User: The target is a DUF5335 family protein.

Target sequence: MITTTTITEIEPDDWQAELDRLTWQHEGDYVTIEVVGASLGDQVEVDRLPFAYVTYDHKADTALIVVGGTTARLPVALRHLITRPVKVVIDQEADSLLITDSDDTTTVVRFYRGE

Starting binder sequence: SEIKEEAAKIQNKVLKKYPDENEEALDDIDGLSVALRGDAKHALKRIKKGKEVSEEFLIEIVNQKESHIEFLEAFIKQYPGDEDAKELLELVKQ

Advisor: All structures here are predicted, and the binding outcomes are computed from their interfaces, not measured.

User: What does p.Lys49Arg + p.Glu52Pro + p.Glu60Asp do to the binder?

Advisor: It gives a predicted gain and becomes the best design so far. Binder Glu60 only grazes target Arg79, whereas the shorter Asp60 forms a salt bridge with it. Binder Arg49 rests against target Trp24 as the lysine does, and position 52 has no stable contact either way. The salt bridge may explain the gain, but no mutation is isolated.

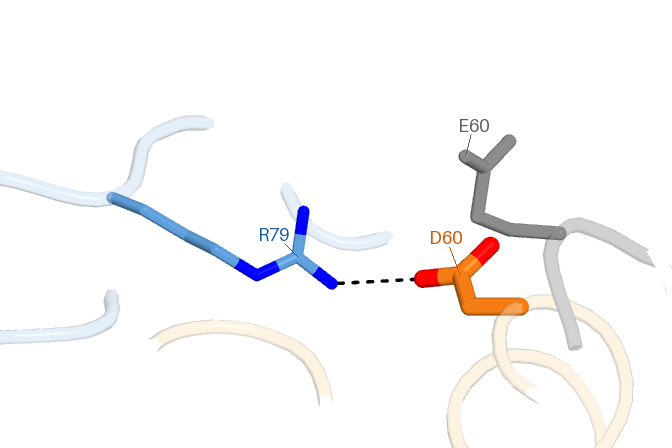
Binder p.Glu60Asp near target Arg79, with the old side chain gray, the new one orange and target residues blue. Each close-up shows one of several predicted models, with close polar atoms joined by dashes; only those that persist from model to model count as bonds in the text.

User: With those three kept, what about p.Asp30Trp?

Advisor: Computed binding goes down. Binder Asp30 pairs with target Lys59, while tryptophan lies against target Ala60 instead. Binder Asp27 also loses its backbone hydrogen bond to that lysine. The added packing apparently cannot replace these polar contacts, so Asp30 stays.

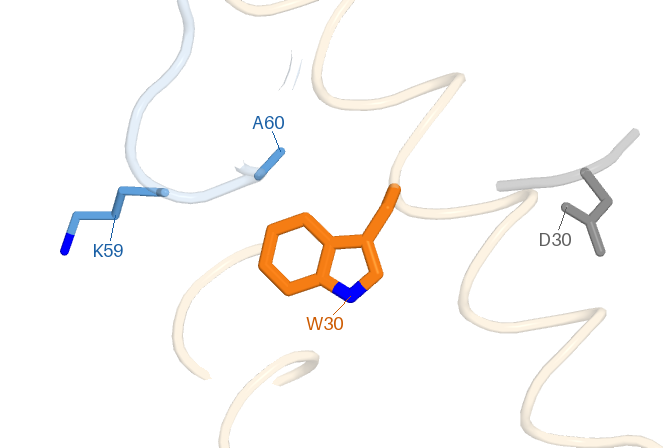
Binder p.Asp30Trp beside target Lys59 and Ala60.

User: How does p.His42Phe + p.Arg49Ala fare?

Advisor: It is predicted to bind far worse and is dropped. Both original binder residues touch target Trp24, and His42 also meets target Tyr53. The mutant cannot be placed reliably on the target, so poorer packing around those rings is only an inference.

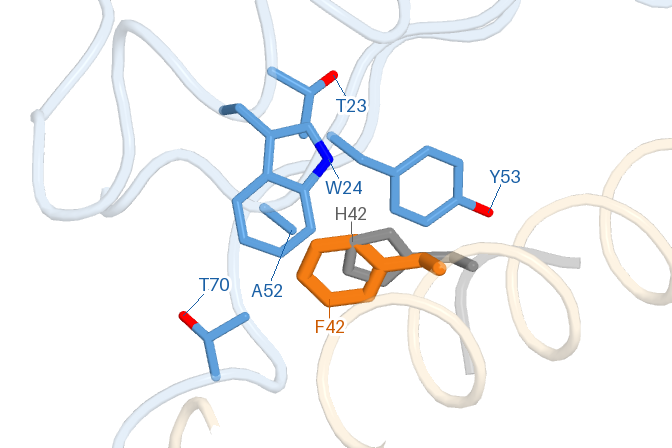
Binder p.His42Phe with target Thr23, Trp24 and Tyr53.

User: And p.Arg37Leu + p.Arg49Lys?

Advisor: This is a large predicted loss, and neither mutation is kept. Binder Arg37 forms a salt bridge with target Asp57, which leucine cannot do. No dependable complex emerges, but lysine at binder position 49 already contacts target Trp24 in the starting design, making Leu37 the likelier cause.

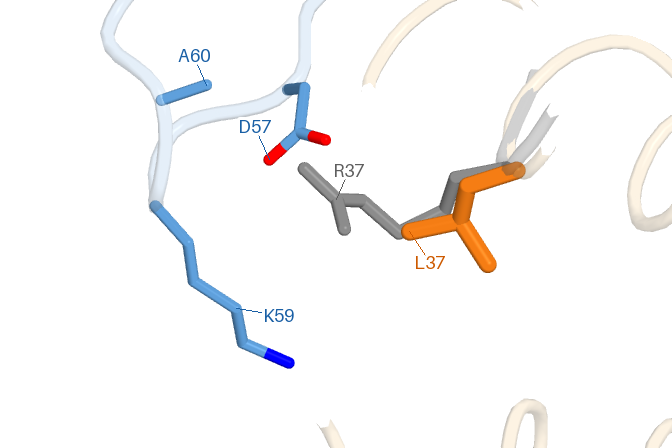
Binder p.Arg37Leu near target Asp57, Lys59 and Ala60.

User: What happens with p.Val34Ala + p.Lys51Ile?

Advisor: Predicted binding is sharply reduced, so both are discarded. Binder Val34 sits against target Thr62 and Leu81, while binder Lys51 touches target Trp24 and pairs with target Glu27. Alanine would fill less space and isoleucine removes the charge, though the mutant's actual contacts are uncertain.

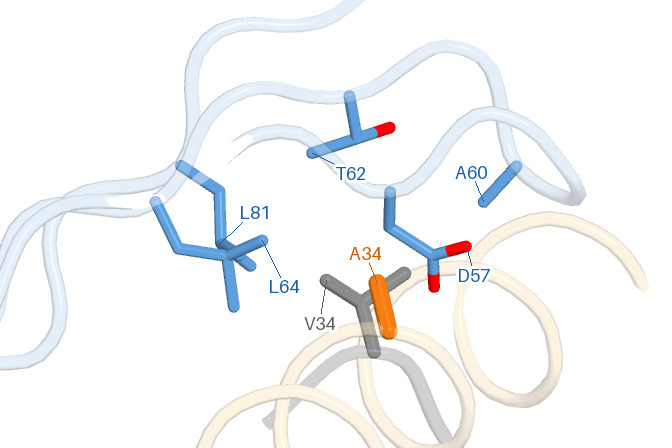
Binder p.Val34Ala among target Thr62, Leu64 and Leu81.

User: What about p.Asp30Asn + p.Arg46Gly + p.Phe57Tyr?

Advisor: The combination is expected to hurt greatly and is set aside. Binder Asp30 and Arg46 form salt bridges with target Lys59 and Glu27, respectively, and both replacements are uncharged. Glycine may also loosen the helix, while tyrosine adds a hydroxyl where binder Phe57 meets target Tyr53 and Val76. Without a trustworthy complex, these remain possibilities.

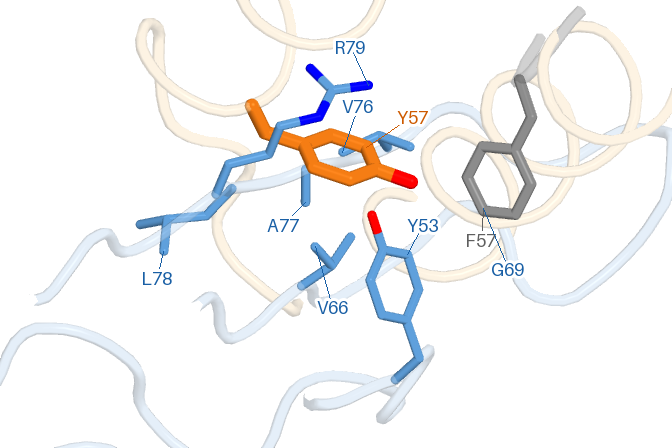
Binder p.Phe57Tyr near target Tyr53, Gly69 and Val76.

User: And p.Asp39Asn + p.Arg46His + p.Ser54Gly?

Advisor: Computed binding goes down steeply, leaving the best design so far as it is. Binder Asp39 hydrogen-bonds to target Tyr53 and pairs with target Arg79, binder Arg46 pairs with target Glu27, and binder Ser54 bonds to the backbone of target Thr71. The mutant's placement is unresolved, but removing two charges and a hydroxyl plausibly undermines these links.

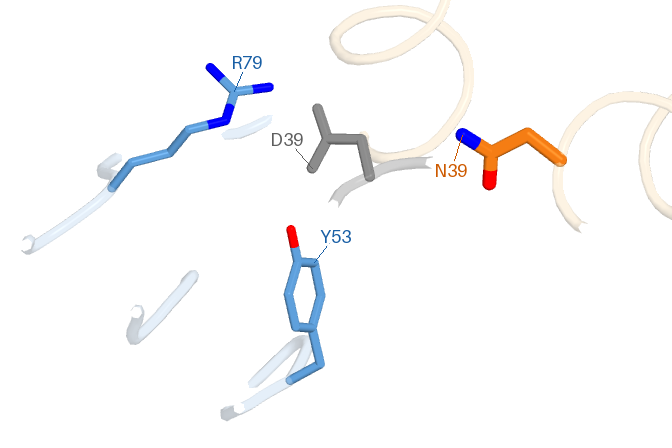
Binder p.Asp39Asn beside target Tyr53 and Arg79.

User: How does p.Asp30Thr + p.Arg37Phe + p.Phe57Met compare?

Advisor: It is predicted to bind worse and is not adopted. Binder Thr30 only brushes target Lys59, and binder Phe37 finds no lasting partner, so both positions lose their salt bridges. Binder Met57 still reaches target Tyr53 but no longer Val76. Any of these losses could contribute.

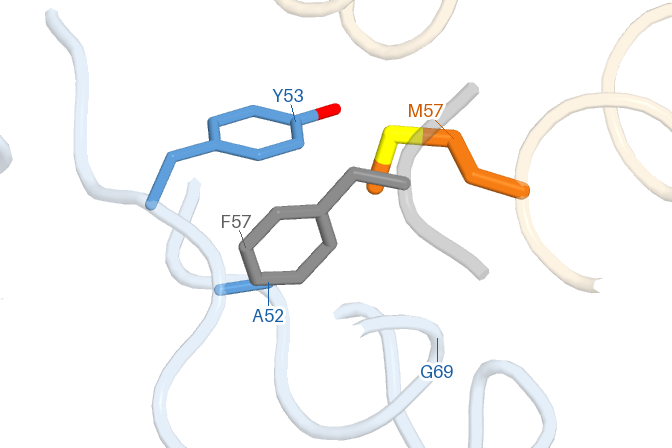
Binder p.Phe57Met with target Ala52, Tyr53 and Gly69.

User: What does p.Arg37Gly + p.Asp39Glu + p.Lys51Glu do?

Advisor: It brings a large predicted loss, and none of it carries forward. The bound arrangement is uncertain. Binder Gly37 cannot replace arginine's salt bridge to target Asp57, binder Glu51 may repel lysine's former partner, target Glu27, and binder Glu39 lengthens the acid facing target Tyr53 and Arg79.

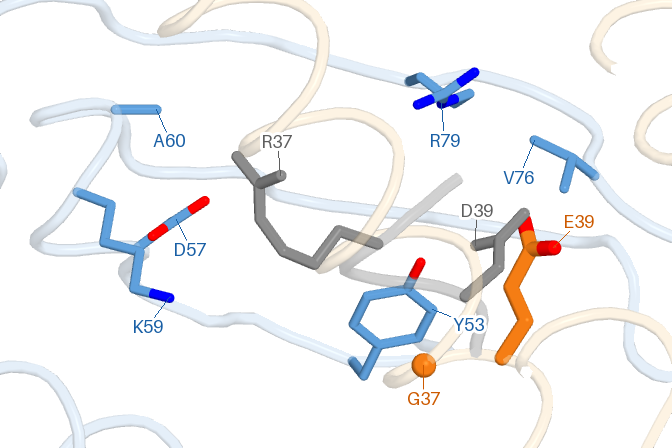
Binder p.Arg37Gly + p.Asp39Glu near target Tyr53, Asp57 and Arg79.

User: What about p.Gln11Leu?

Advisor: Predicted binding is improved, and Leu11 joins the best design so far. This position in the binder's first helix has no stable target contact with either residue. Elsewhere, binder Val34 gains contact with target Ala60 and binder Glu56 with target Arg73 and Leu74, while binder Lys51 leaves target Trp24. The effect seems indirect, perhaps through leucine stabilizing the helix.

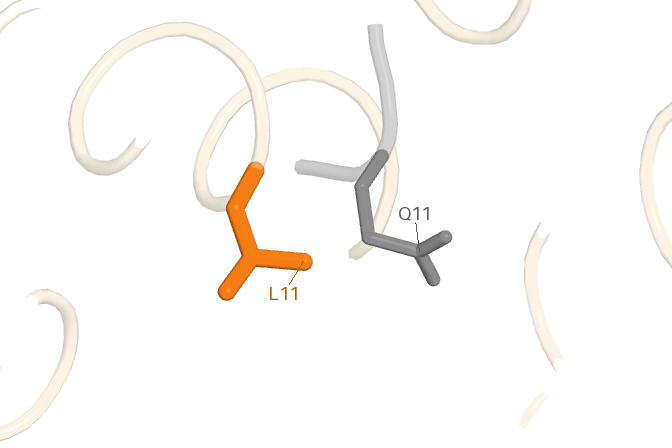
Binder p.Gln11Leu, with no target residue close enough to draw.

User: Building on that, what does p.Ile29Val do?

Advisor: The mutant is predicted to bind much worse, so Ile29 stays. This binder loop residue hardly reaches target Lys59, yet removing one methyl group leaves no reliable complex. The contacts do not explain this; isoleucine may support the loop's shape.

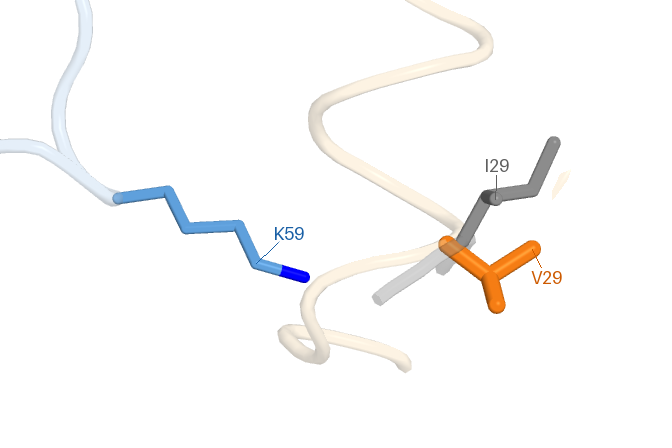
Binder p.Ile29Val near target Lys59.

User: And p.Val34Leu + p.Gly38Met + p.Lys45Tyr?

Advisor: Together they are expected to hurt badly and are dropped. Binder Val34 nestles against target Ala60 and Thr62, binder Gly38 makes a backbone hydrogen bond to target Tyr53, and binder Lys45 pairs with target Asp20 while touching Trp24. Larger side chains may crowd this helix face, and tyrosine forfeits the salt bridge, but the model is too uncertain to show which matters.

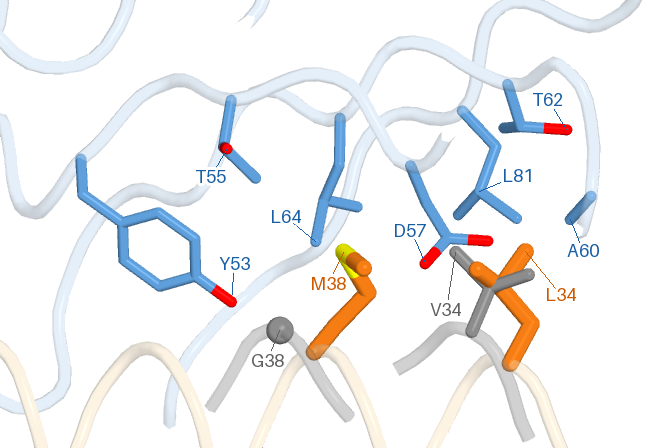
Binder p.Val34Leu + p.Gly38Met with target Tyr53, Ala60 and Thr62.

User: What about p.Asp39Glu alone?

Advisor: Predicted binding is greatly reduced, so Asp39 remains. Glutamate keeps the hydrogen bonds to target Tyr53 and the salt bridge to target Arg79, even adding packing against both. However, binder Gly38 and Ser54 lose their hydrogen bonds to target Tyr53 and Gly69, and binder Val34 leaves target Ala60. The extra methylene seems to preserve local bonds at the expense of the surrounding fit.

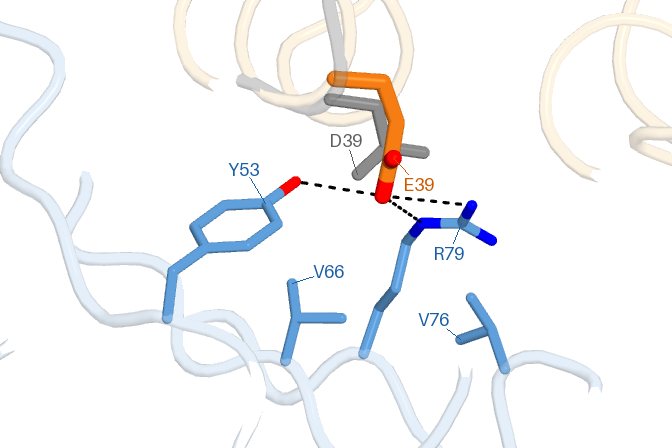
Binder p.Asp39Glu beside target Tyr53 and Arg79.

User: How does p.Ile29Val + p.Arg49Lys fare?

Advisor: Computed binding goes far down, and the pair is discarded. Binder Ile29 skims target Lys59 and binder Arg49 lies against target Trp24, but their replacements cannot be placed with confidence. Since p.Ile29Val alone gives a large predicted loss, the lysine need not be responsible.

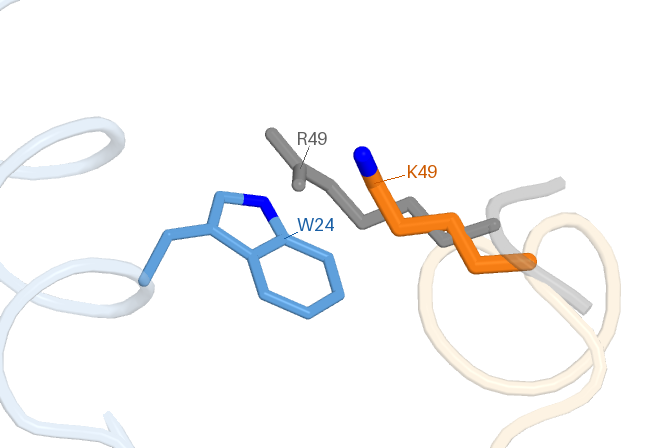
Binder p.Arg49Lys beside target Trp24.

User: What happens with p.Ser54Leu?

Advisor: It is a predicted loss, so serine is retained. In the best design so far, binder Ser54 hydrogen-bonds to the backbone of target Gly69 and touches target Thr71. Leucine contacts target Thr70 and Thr71 but has no hydroxyl for that bond, and binder Glu56 loses target Arg73 and Leu74. A small polar residue appears to suit this target loop better.

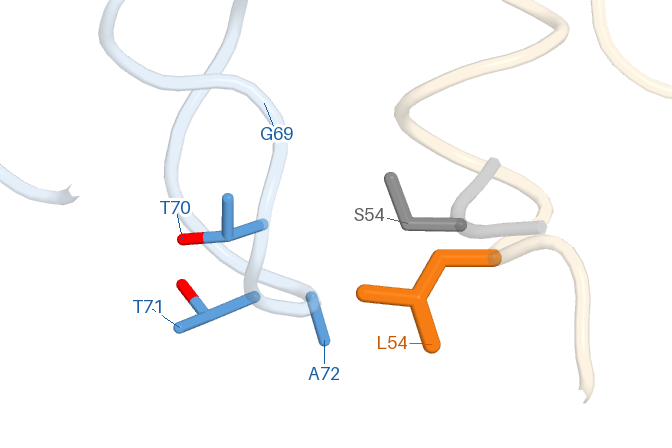
Binder p.Ser54Leu near target Gly69, Thr70 and Thr71.

User: And p.His42Phe by itself?

Advisor: It is expected to hurt and is not kept. Like histidine, phenylalanine contacts target Trp24 and Tyr53, and it adds target Thr23, but binder Gly38 loses its backbone hydrogen bond to that tyrosine. The larger, nonpolar ring may shift how the helix sits.

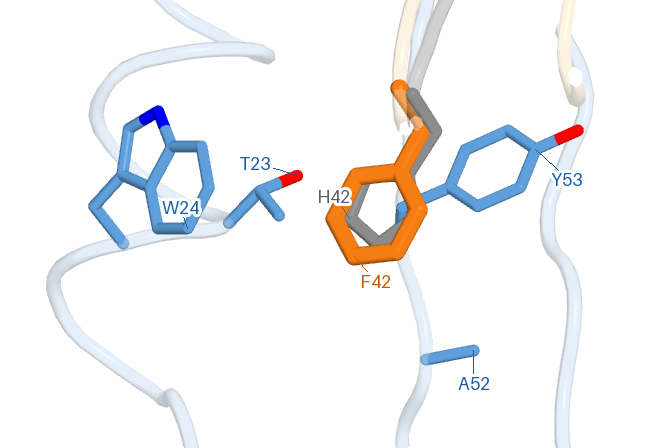
Binder p.His42Phe among target Thr23, Trp24, Ala52 and Tyr53.

User: How does p.Ile29Trp + p.Asp39Arg + p.Phe57His fare?

Advisor: It is predicted to bind far worse and is dropped. Binder Arg39 would put a positive charge beside target Arg79, aspartate's salt-bridge partner. Binder His57 is more polar than the phenylalanine lying against target Tyr53, Gly69 and Val76, and binder Trp29 enlarges a sensitive loop residue. With no reliable complex, these reasons are inferences.

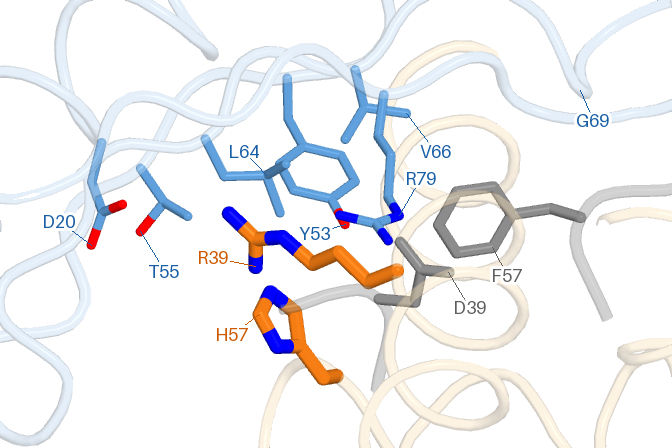
Binder p.Asp39Arg + p.Phe57His near target Tyr53, Gly69 and Arg79.

User: What does p.Val62Ile + p.His68Leu do?

Advisor: Computed binding goes up substantially, making this the best design so far. Neither binder position holds a lasting target contact before or after, and the only addition is binder Val34 meeting target Leu64. The more hydrophobic residues might improve packing of the binder's fourth and fifth helices, but the contacts explain little, and neither mutation can take sole credit.

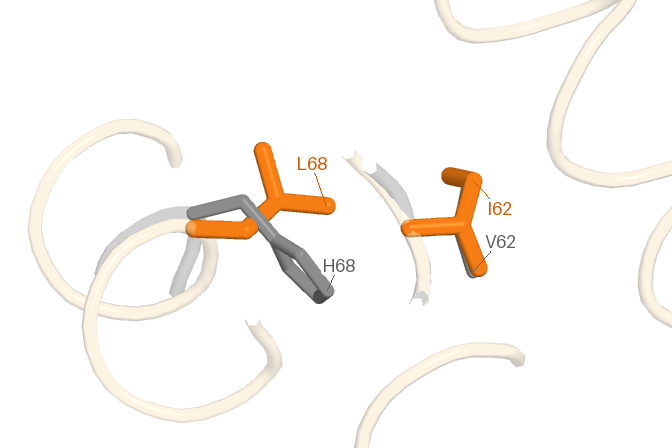
Binder p.Val62Ile + p.His68Leu, with no target residue close enough to draw.

User: On that design, what does p.Ser54Arg + p.Phe57Tyr do?

Advisor: Predicted binding is reduced, and neither is kept. Binder Arg54 bonds to the backbone of target Thr70 instead of Gly69. Binder Tyr57 keeps target Gly69 but loses Tyr53 and Val76, while binder Val34 and Glu56 part from target Leu64 and Leu74. The new hydrogen bond apparently fails to offset the lost packing.

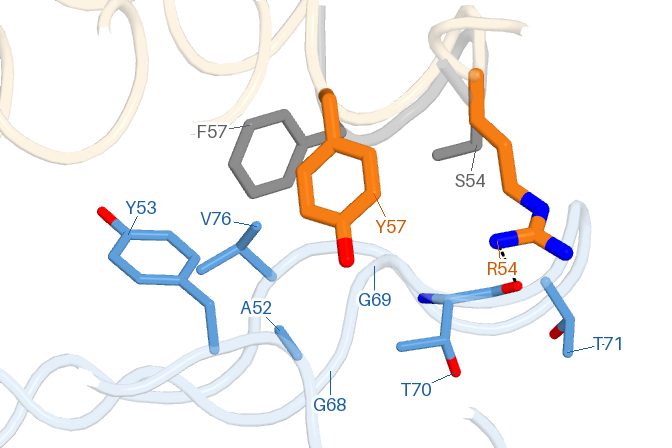
Binder p.Ser54Arg + p.Phe57Tyr with target Tyr53, Gly69, Thr70 and Val76.

User: Which design is best overall?

Advisor: It carries p.Gln11Leu + p.Lys49Arg + p.Glu52Pro + p.Glu60Asp + p.Val62Ile + p.His68Leu and is predicted to bind far better than the start, with a confidently modelled interface.

Final binder sequence: SEIKEEAAKILNKVLKKYPDENEEALDDIDGLSVALRGDAKHALKRIKRGKPVSEEFLIDIINQKESLIEFLEAFIKQYPGDEDAKELLELVKQ

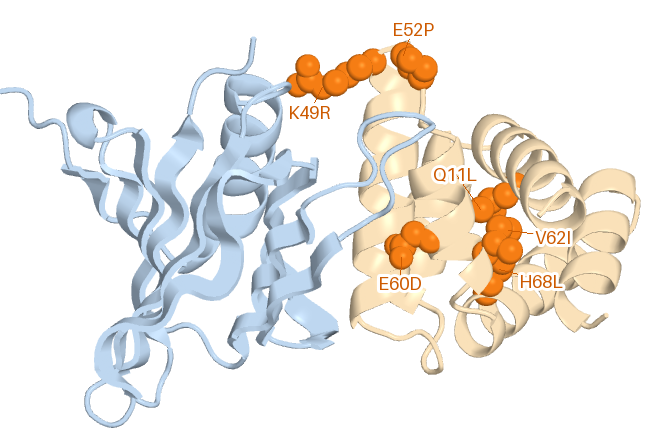
The final complex, with the target pale blue, the binder pale orange and side chains that differ from the start as orange spheres.

User: What does this target want from a binder?

Advisor: The predictions favor matched charges: binder Asp30 facing target Lys59, binder Arg37 facing target Asp57, binder Asp39 and Asp60 facing target Arg79, binder Lys45 facing target Asp20, and binder Arg46 and Lys51 facing target Glu27. They also favor a close fit, with compact binder Val34 and Gly38, binder His42, Arg49 and Phe57 against the target's Trp24 and Tyr53 rings, and small, polar binder Ser54 at the target loop.

They disfavor trading salt bridges for hydrophobic bulk, and even lengthening binder Asp39 or trimming binder Ile29. Hydrophobic substitutions in binder helices away from the contacts, at position 11 and jointly at 62 and 68, are expected to help.